Designing an antibody against a MoaD/ThiS family protein

How does an antibody hold a surface that is oily in one place and charged in the next? Our target, a MoaD/ThiS family protein from a Deltaproteobacteria bacterium, presents strands bearing both hydrophobic side chains and lysines, bordered by polar loops. A partner must cover the oily groups while compensating polar ones for the water they lose. All structures and binding effects here, however plausible, are computed rather than measured.

The target sequence: MWRSSWPTMTRSRKVKVKIKFFAGLRKFSPDGDGFGELSIEDDSTVADILKALKVPPEKPSIILINGVHGDRDSSINDGDTISVFPPVAGG

The starting antibody variable domains: VH: QVQLQESGPGLVAPSQSLSITCTVSGFSLTSNNINWVRQPPGKGLEWLGMIITGGRTYYNSALKSRLSISKDNSKSQVFLKMNSLHTDDTARYYCARMDVKDEMYWGQGTTLTVSS VL: DIVLTQSPASLSASVGETVTITCRASGNVVIPVAWYQQKQGKSPQLLVYYTDQLKDGVPSRFSGSGSGTQYSLKINSLQPDDFGSYYCQHQFKVPRTFGGGTKLEIK

Co-folded model of the target and the binder:
């Protein structure tokens, strides 16, 4: 039998995420409308996504992952929704 | 065509458990979150919880101890379970899908009456 | 949890009038808000998302706005089809709570 001749499978793992930008950050979405879907490496963080979308690091103030507070260093799972908000506008 | 259809028992006695099934078509549960909302007769909308694509669940904190949401992606079904029913749980129960652009598509809802 | 205080609870108006429904969020953070219309015997339908974005297909006489933590739905030139109930919902963090609703009735 040729079982020992089976090649080792190397697979690049990508995950799909949704991103939502609010207010003045909407322009950083892939289509400029505040929404996007991205396929990214499975070890990516929120910071990696923001860098890929060319978001200046000082612009985001609140980051939510599936409606729960996160941050730039938060890891990303397949199917996550990341919501990014600018600083609160004063009263 | 996006569609959501709720089905449940209709009438249940107090202290029993509820199970409602949301069957979806026109989209995949692997790429869409499902929310559950209820509306008591003549009253407003109350968010119950949601299940995200990866299977993680989030609940209304006032009801969390009695709620469970699960899904079967291959059957295109989402399940709402609620224990220890009260007459105050009488309501129309909806499932709803929210897409990436925050367009929400609601089912028709199914009525649950909790009465002895 | 974010509480949405919606007012008025009930409103009577005539066809052709302009009405405004308000929703105030607890806390001091500006958040995104959606507005839903529910016609008698029907499921809720989205009108406005992200505070001021009109859903495709919704007539332009509907508009949403926000000022601080107060959010408004304005309906210009009311049509017969506009009578029903209206709900705000925030689109910020879980739980995604609703306002108490506004019933818009024909005068």
């Amino acid at each position: 039998m040729w079982r020992s001749s089976w090649p080792t499978m190397t697979r690049s793992r990508k995950v799909k995420v949704k991103i939502k930008f609010f207010a003045g950050l909407r322009k950083f979405s892939p289509d400029g409308d505040g929404f996007g879907e991205l396929s990214i490496e499975d070890d990516s963080t929120v910071a990696d996504i923001l860098k890929a979308l060319k978001v200046p690091p000082e612009k985001p103030s609140i980051i939510l992952i599936n409606g729960v507070h996160g941050d730039r260093d938060s890891s990303i799972n397949d199917g996550d929704t990341i919501s990014v908000f600018p600083p609160v506008a004063g009263g | 065509q996006v569609q959501l259809q709720e089905s449940g028992p209709g009438l249940v006695a107090p202290s029993q458990s509820l199970s409602i099934t949301c069957t979806v078509s026109g989209f995949s549960l692997t790429s869409n979150n499902i929310n559950w909302v209820r509306q008591p007769p003549g009253k407003g909308l109350e968010w119950l919880g949601m299940i995200i694509t990866g299977g993680r669940t989030y609940y209304n904190s006032a009801l969390k101890s009695r709620l469970s949401i699960s899904k079967d992606n291959s059957k295109s079904q989402v399940f709402l379970k609620m224990n220890s029913l009260h007459t105050d749980d009488t309501a129309r129960y909806y499932c709803a899908r929210m897409d990436v652009k925050d367009e929400m598509y609601w089912g028709q809802g199914t009525t649950l009456t909790v009465s002895s | 949890d974010i509480v949405l205080t919606q007012s008025p609870a009930s409103l009577s108006a005539s066809v052709g009038e302009t009405v405004t429904i308000t929703c105030r969020a607890s806390g001091n953070v500006v958040i995104p808000v959606a507005w839903y219309q529910q016609k008698q015997g029907k499921s809720p339908q989205l009108l406005v998302y992200y505070t001021d974005q009109l859903k495709d297909g919704v007539p332009s006489r509907f508009s949403g706005s926000g000022s601080g933590t107060q959010y408004s739905l304005k309906i210009n030139s009311l049509q017969p089809d506009d009578f029903g109930s209206y709900y705000c919902q925030h689109q910020f963090k879980v739980p995604r709570t609703f306002g108490g609703g506004t019933k818009l009735e024909i005068k």

Numbering runs sequentially along each chain. Antibody residues are marked heavy or light; all others belong to the target.

At the outset, heavy CDR-H3 lies against the target's Lys18, Lys20 and Phe35, and CDR-H2 against Asn66 and Val68. Light CDR-L1 covers Phe22 and Phe85, while CDR-L3 reaches Ile62, Leu64 and Gly67. This design is the current lead, and each variant is built on the lead of the moment and compared with it.

What do heavy Met50Lys and heavy Asp102Arg do to the bound state? They are predicted to destabilise it greatly, and we keep neither. Heavy Met50, in CDR-H2, rests against Asn66, and heavy Asp102, in CDR-H3, forms a salt bridge with Lys20. The variant has no reliable pose, so its contacts are unknown. Putting a positive charge opposite Lys20 is a plausible culprit, but the changes come together.

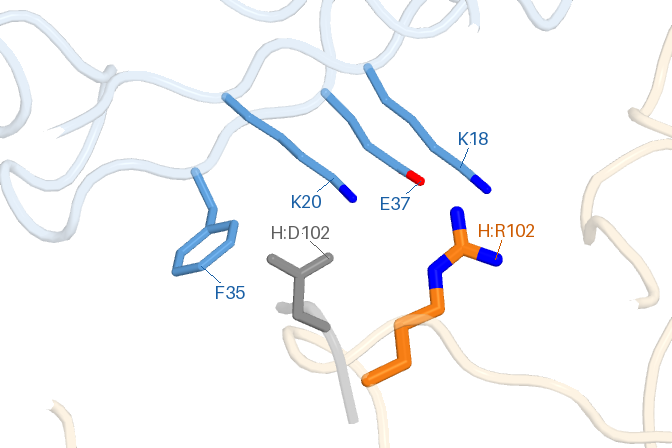
Heavy Asp102Arg, laid onto the earlier pose near the target's Lys18, Lys20 and Phe35, with the old side chain gray, the new one orange and target residues blue. The close-ups each come from a single predicted structure, whose polar contacts are dashed; the text counts only contacts that most of the models share.

Is binding lower or higher after heavy Val100Ile? Much higher, by prediction, and this becomes the current lead. The valine in CDR-H3 touches only Lys18; isoleucine, one carbon larger, also reaches Phe35 and Gly36. It probably fills spare room between the lysine's hydrocarbon stem and the ring. The gain comes even though light Tyr50 loses a hydrogen bond, and light Asp52 a salt bridge, to Arg26.

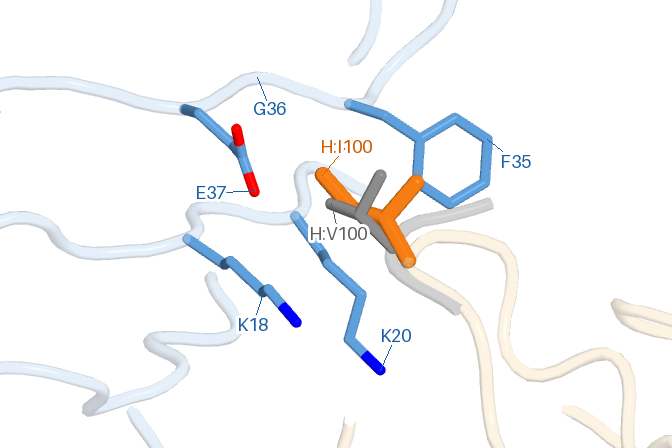
Heavy Val100Ile among the target's Lys18, Lys20, Phe35 and Gly36.

Would light Pro32Leu with light Lys93Ile make a stronger or a weaker candidate? Stronger, the prediction says, and both pass into the current lead. In CDR-L1, leucine takes over proline's contacts with Phe22 and Phe85. In CDR-L3, lysine lies on Gly67, whereas isoleucine turns to Leu64. Both suit an oily surface, though we cannot divide the credit. Elsewhere, heavy Thr53 gains a hydrogen bond to the Gly79 backbone, and heavy Ile100 leaves Gly36.

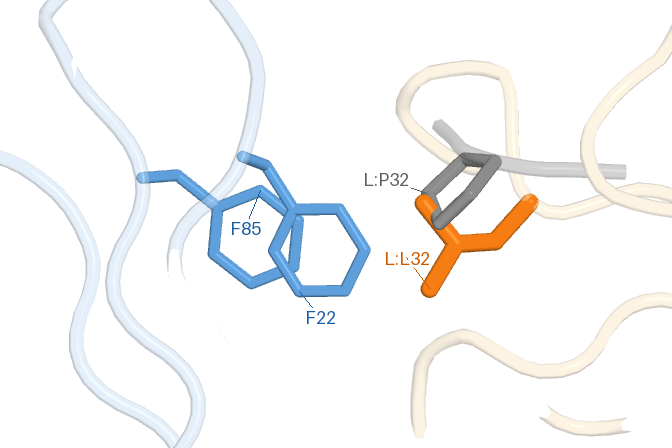
Light Pro32Leu beside the target's Phe22 and Phe85.

How does the bound state respond to heavy Ser31Lys and light Ile93Ala? It is strongly destabilised in the model, so the lead stands. Heavy position 31, in CDR-H1, keeps its backbone hydrogen bond to Lys18 but brings a positive charge toward that lysine. The alanine gives up Leu64 and only grazes Gly67, while its neighbours light Phe92 and light Val94 lose their packing on Phe85 and Gly67. Repulsion and lost packing could both contribute.

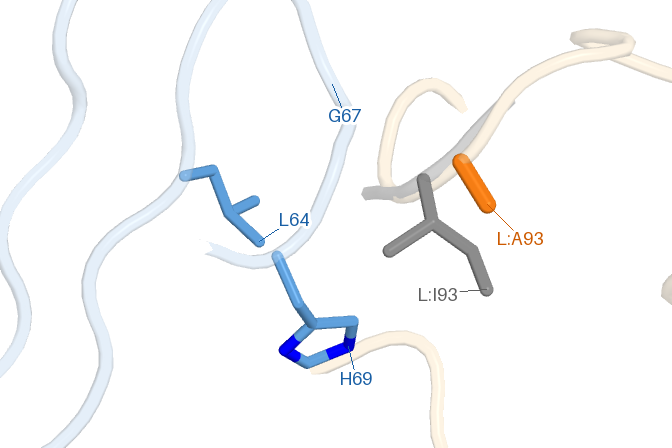
Light Ile93Ala near the target's Leu64, Gly67 and His69.

Does heavy Ile100Asp lower or raise binding? It lowers predicted binding, and isoleucine stays. Aspartate forms a salt bridge with Lys18 and preserves a backbone hydrogen bond to Lys20, but loses isoleucine's packing against Lys20 and Phe35. So why doesn't the ion pair pay? Probably because stripping water from a carboxylate is costly, and this spot rewards hydrophobic coverage more than charge.

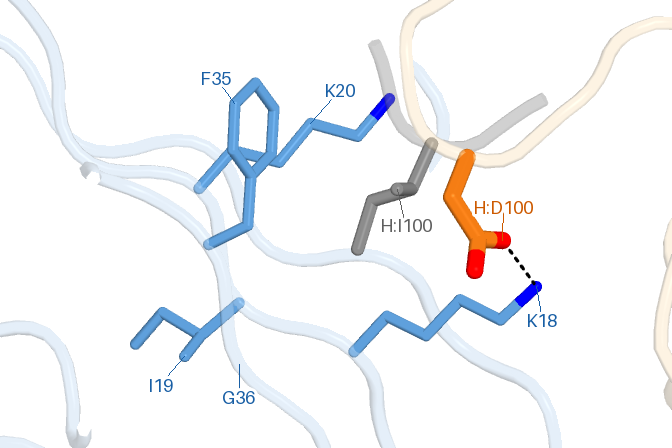
Heavy Ile100Asp with the target's Lys18, Lys20 and Phe35.

Is a variant with light Val94Leu and light Arg96Tyr a stronger or a weaker candidate? Stronger, as computed, and it becomes the current lead. Both sit in CDR-L3. Leucine keeps valine's packing on Gly67 and the hydrogen bond between their backbones; tyrosine, like arginine, merely brushes Asn66 and Gly67. The contacts do not explain the gain. Removing a positive charge near a lysine-bearing surface might help, but that is conjecture.

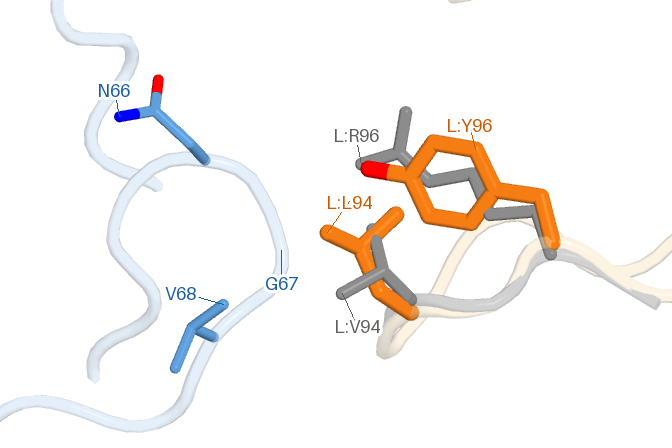
Light Val94Leu and light Arg96Tyr beside the target's Asn66, Gly67 and Val68.

What is the impact of light Leu32Phe and light Leu94Ile on the bound state? It is predicted to be destabilised, and both leucines remain. The new phenylalanine holds Phe22 but not Phe85, and light Phe92 loses Ile62. The isoleucine retains leucine's contacts with Gly67 and adds Val68, while heavy Arg56 reaches Asn77. Those additions may not repay a disturbed hydrophobic patch, though neither change is isolated.

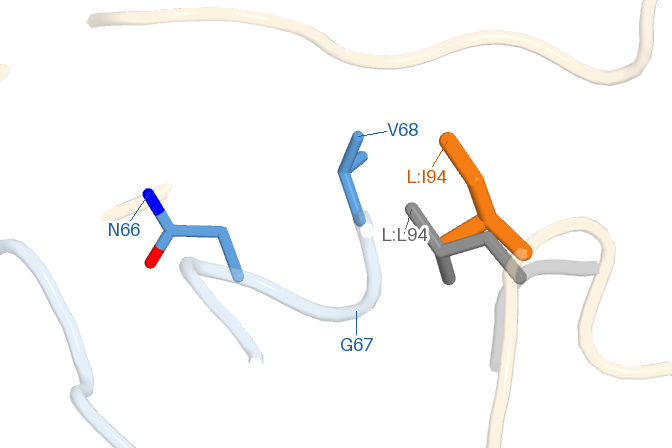
Light Leu94Ile against the target's Asn66, Gly67 and Val68.

Is binding lower or higher with heavy Thr53Asp? Neither; the prediction is essentially the same, and we keep threonine. This CDR-H2 position trades its hydrogen bond to the Gly79 backbone for a salt bridge with Lys18 and some packing on Gly79. One polar interaction apparently substitutes for another.

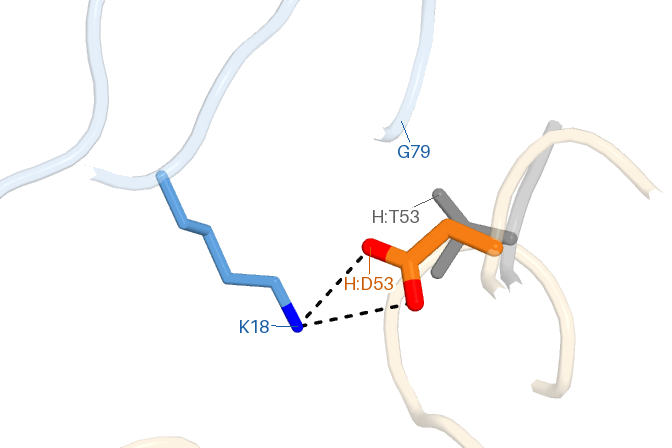
Heavy Thr53Asp with the target's Lys18 and Gly79.

Would heavy Ser31Tyr with light Leu32Phe give a stronger or a weaker candidate? A much weaker one, by prediction, so both are dropped. Tyrosine retains serine's backbone hydrogen bond to Lys18, and this time phenylalanine touches both Phe22 and Phe85, as leucine does. Only heavy Met50's contact with Asn66 disappears, which hardly explains the loss. The rings may fit poorly; light Leu32Phe has now appeared in two losing variants, though never alone.

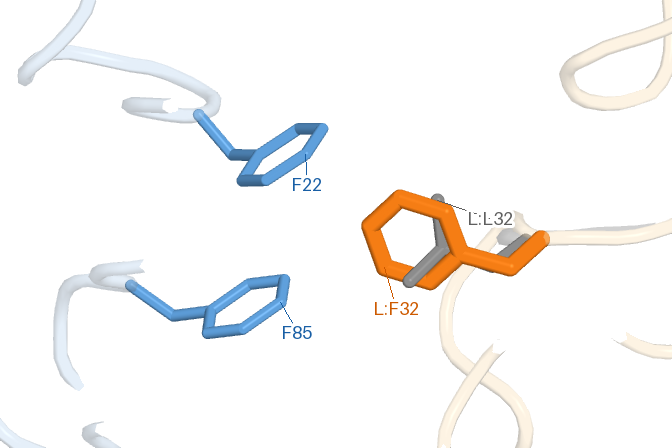
Light Leu32Phe next to the target's Phe22 and Phe85.

How would you characterise the bound state after light Val30Leu and light Ile93Pro? Greatly destabilised in the model, leaving the lead unchanged. In CDR-L1, leucine extends valine's contact with Phe85 to Ile62 and Leu64. Proline, however, abandons isoleucine's hold on Leu64 and His69 and scarcely meets Gly67. Light Phe92 shifts from Ile62 toward Gly67 and His69, and heavy Tyr58 loses Val68. Crowding by leucine or a backbone constrained by proline could be displacing CDR-L3.

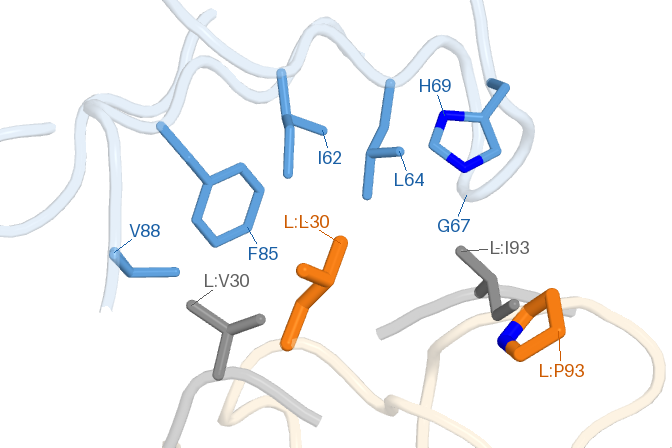
Light Val30Leu and light Ile93Pro around the target's Ile62, Leu64, His69 and Phe85.

Do heavy Ser31Gln and heavy Asp102Tyr leave binding lower or higher? Lower, the calculation suggests, and neither is kept. Glutamine preserves the backbone hydrogen bond to Lys18. Tyrosine lies against Lys20 but cannot replace aspartate's salt bridge, and light Tyr50 slips off Phe22. The lost ion pair is a reasonable suspect, since both variants lacking heavy Asp102 fare worse, but each carries a second change.

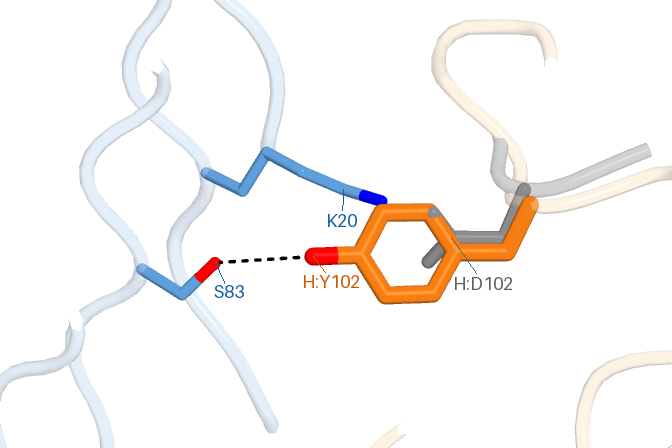
Heavy Asp102Tyr near the target's Lys20 and Ser83.

Is the candidate stronger or weaker with heavy Asn32Arg and light Tyr96Asn? Weaker, as modelled, so the lead holds. In CDR-H1, an asparagine that only skims Lys18 becomes an arginine whose like charge sits close to it. Light position 96 loses even its faint contact with Asn66 and Gly67. Heavy Ile100 also stops packing on Lys18, and heavy Thr53 loses its bond to Gly79. Repulsion could account for this, though the missing tyrosine may matter too.

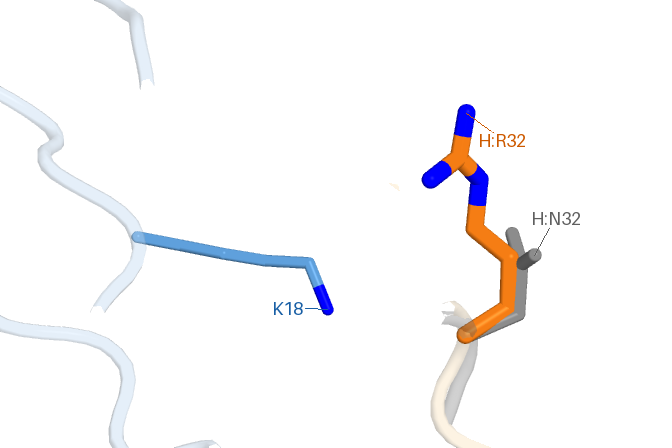
Heavy Asn32Arg beside the target's Lys18.

What does heavy Ser31Asp do to the bound state? It is predicted to be essentially unaltered, and serine stays. Aspartate keeps the backbone hydrogen bond to Lys18 and gains a salt bridge with Lys16, but also approaches the negative Glu37. Attraction and repulsion may roughly cancel.

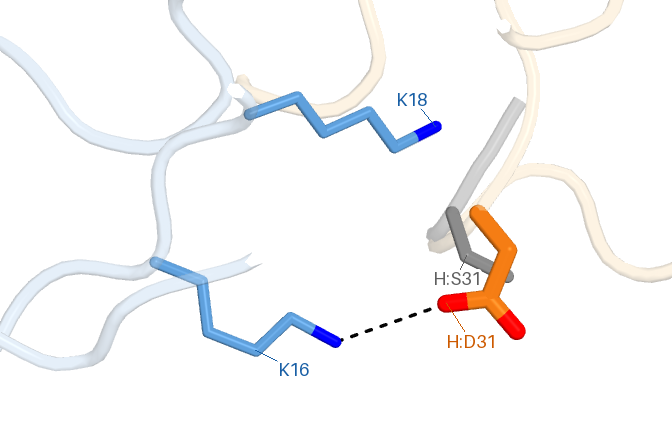
Heavy Ser31Asp with the target's Lys16 and Lys18.

Is binding lower or higher after heavy Asn33His? About the same, by prediction, so the change is not adopted. In CDR-H1, asparagine hardly reaches Thr81, whereas histidine hydrogen-bonds to it, perhaps just replacing a bond to water. Heavy Met50 loses Asn66 here, as it does in many of the weaker variants, so that loss is probably not enough to explain them.

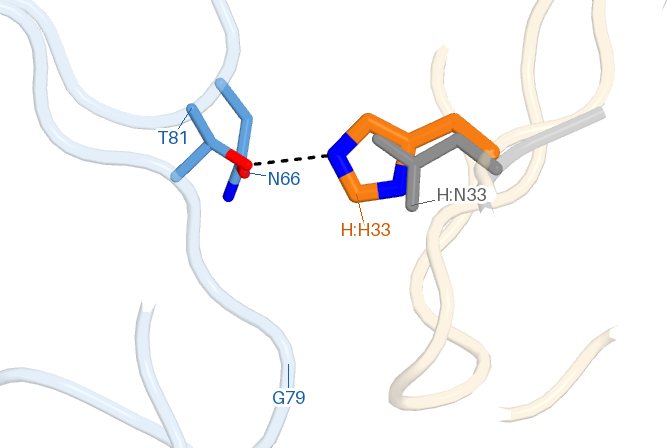
Heavy Asn33His near the target's Asn66, Gly79 and Thr81.

Would heavy Gly54Ser with light Tyr50His be a stronger or a weaker candidate? Neither; it seems equivalent in the model, and the lead remains. In CDR-H2, glycine grazes Asp78 and Gly79, and serine only Asp78, while heavy Thr53 loses its hydrogen bond. In CDR-L2, histidine gives up tyrosine's packing on Phe22 and Phe35, keeping a faint touch on the latter. These contacts may be dispensable, or something unseen compensates.

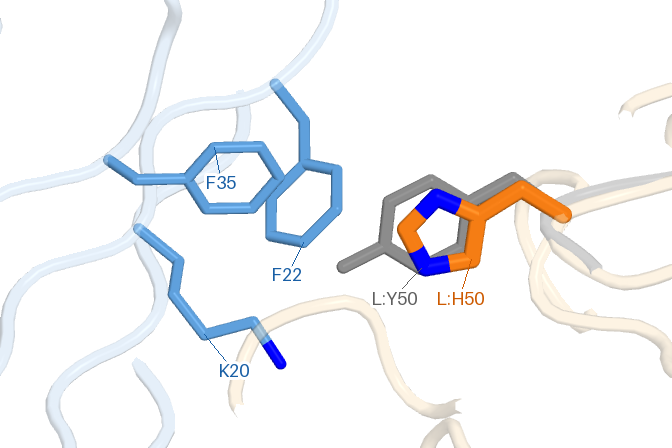
Light Tyr50His near the target's Lys20, Phe22 and Phe35.

How do heavy Gly54Leu and light Phe92Trp affect the bound state? They are predicted to destabilise it severely, and both are discarded. Leucine presses a hydrophobic group against the charged Asp78, which glycine hardly meets. Tryptophan covers the same Ile62, Leu64 and Phe85 as phenylalanine, adding bulk without new partners. Heavy Ile100 loses its backbone hydrogen bond to Lys20, suggesting that one or both larger side chains shift the fit.

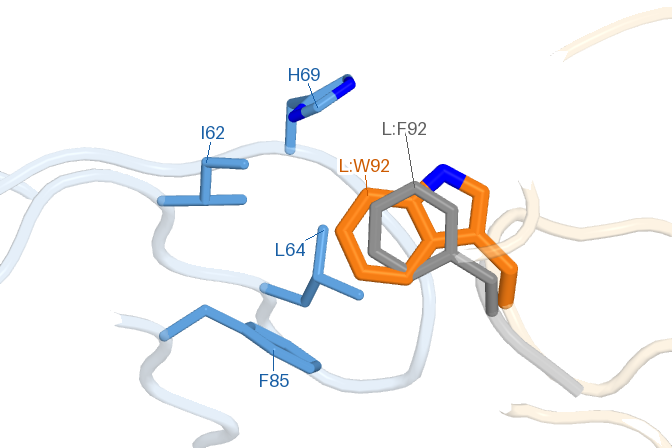
Light Phe92Trp among the target's Ile62, Leu64, His69 and Phe85.

Is binding lower or higher with heavy Tyr58Lys and light Leu32Thr? Much lower, as computed, and the lead is retained. The CDR-H2 tyrosine hydrogen-bonds to Asn66 and packs on Asn66 and Val68; lysine scarcely reaches either. Threonine still meets Phe22 and Phe85, but is smaller and more polar than leucine. Heavy Ile100 again loses its bond to Lys20. Heavy Arg56 gains a salt bridge with Asp80, which apparently cannot make up for these losses.

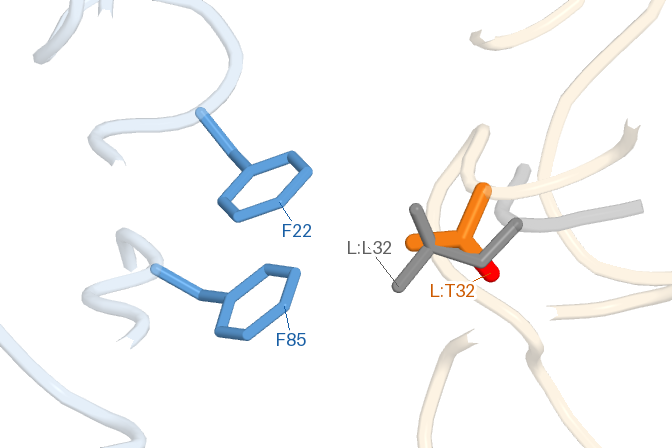
Light Leu32Thr facing the target's Phe22 and Phe85.

The best design overall therefore carries heavy Val100Ile with light Pro32Leu, Lys93Ile, Val94Leu and Arg96Tyr. It is predicted to bind far better than the start, with a confidently modelled interface.

Its sequence: VH: QVQLQESGPGLVAPSQSLSITCTVSGFSLTSNNINWVRQPPGKGLEWLGMIITGGRTYYNSALKSRLSISKDNSKSQVFLKMNSLHTDDTARYYCARMDIKDEMYWGQGTTLTVSS VL: DIVLTQSPASLSASVGETVTITCRASGNVVILVAWYQQKQGKSPQLLVYYTDQLKDGVPSRFSGSGSGTQYSLKINSLQPDDFGSYYCQHQFILPYTFGGGTKLEIK

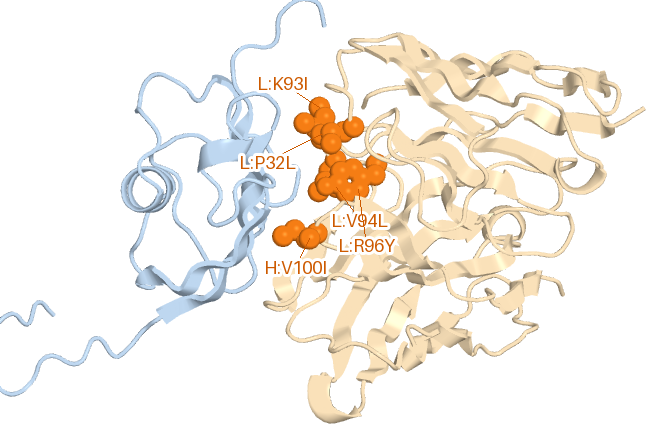
The whole final complex, with the target pale blue, the antibody pale orange and side chains that differ from the start as orange spheres.

So what does this target want? The predictions favor well-fitted hydrophobic side chains. The clearest case is isoleucine at heavy 100, against Lys18, Lys20 and Phe35. With less certainty about individual contributions, they favor light Leu32 on Phe22 and Phe85, light Phe92 on Ile62, Leu64 and Phe85, and light Ile93 on Leu64 and His69. Light Leu94, bonded through its backbone to Gly67, is favored together with light Tyr96.

Among polar contacts, they favor keeping an acid at heavy 102 opposite Lys20 and a tyrosine at heavy 58 on Asn66 and Val68. Serine or aspartate serves at heavy 31, while new salt bridges and hydrogen bonds from heavy 31, 33 and 53 bring no clear predicted gain. The predictions argue against an acid at heavy 100 and, from paired changes, against positive charges near Lys18 and Lys20, larger rings at light 32 and 92, a bulky hydrophobe beside Asp78, and alanine or proline at light 93.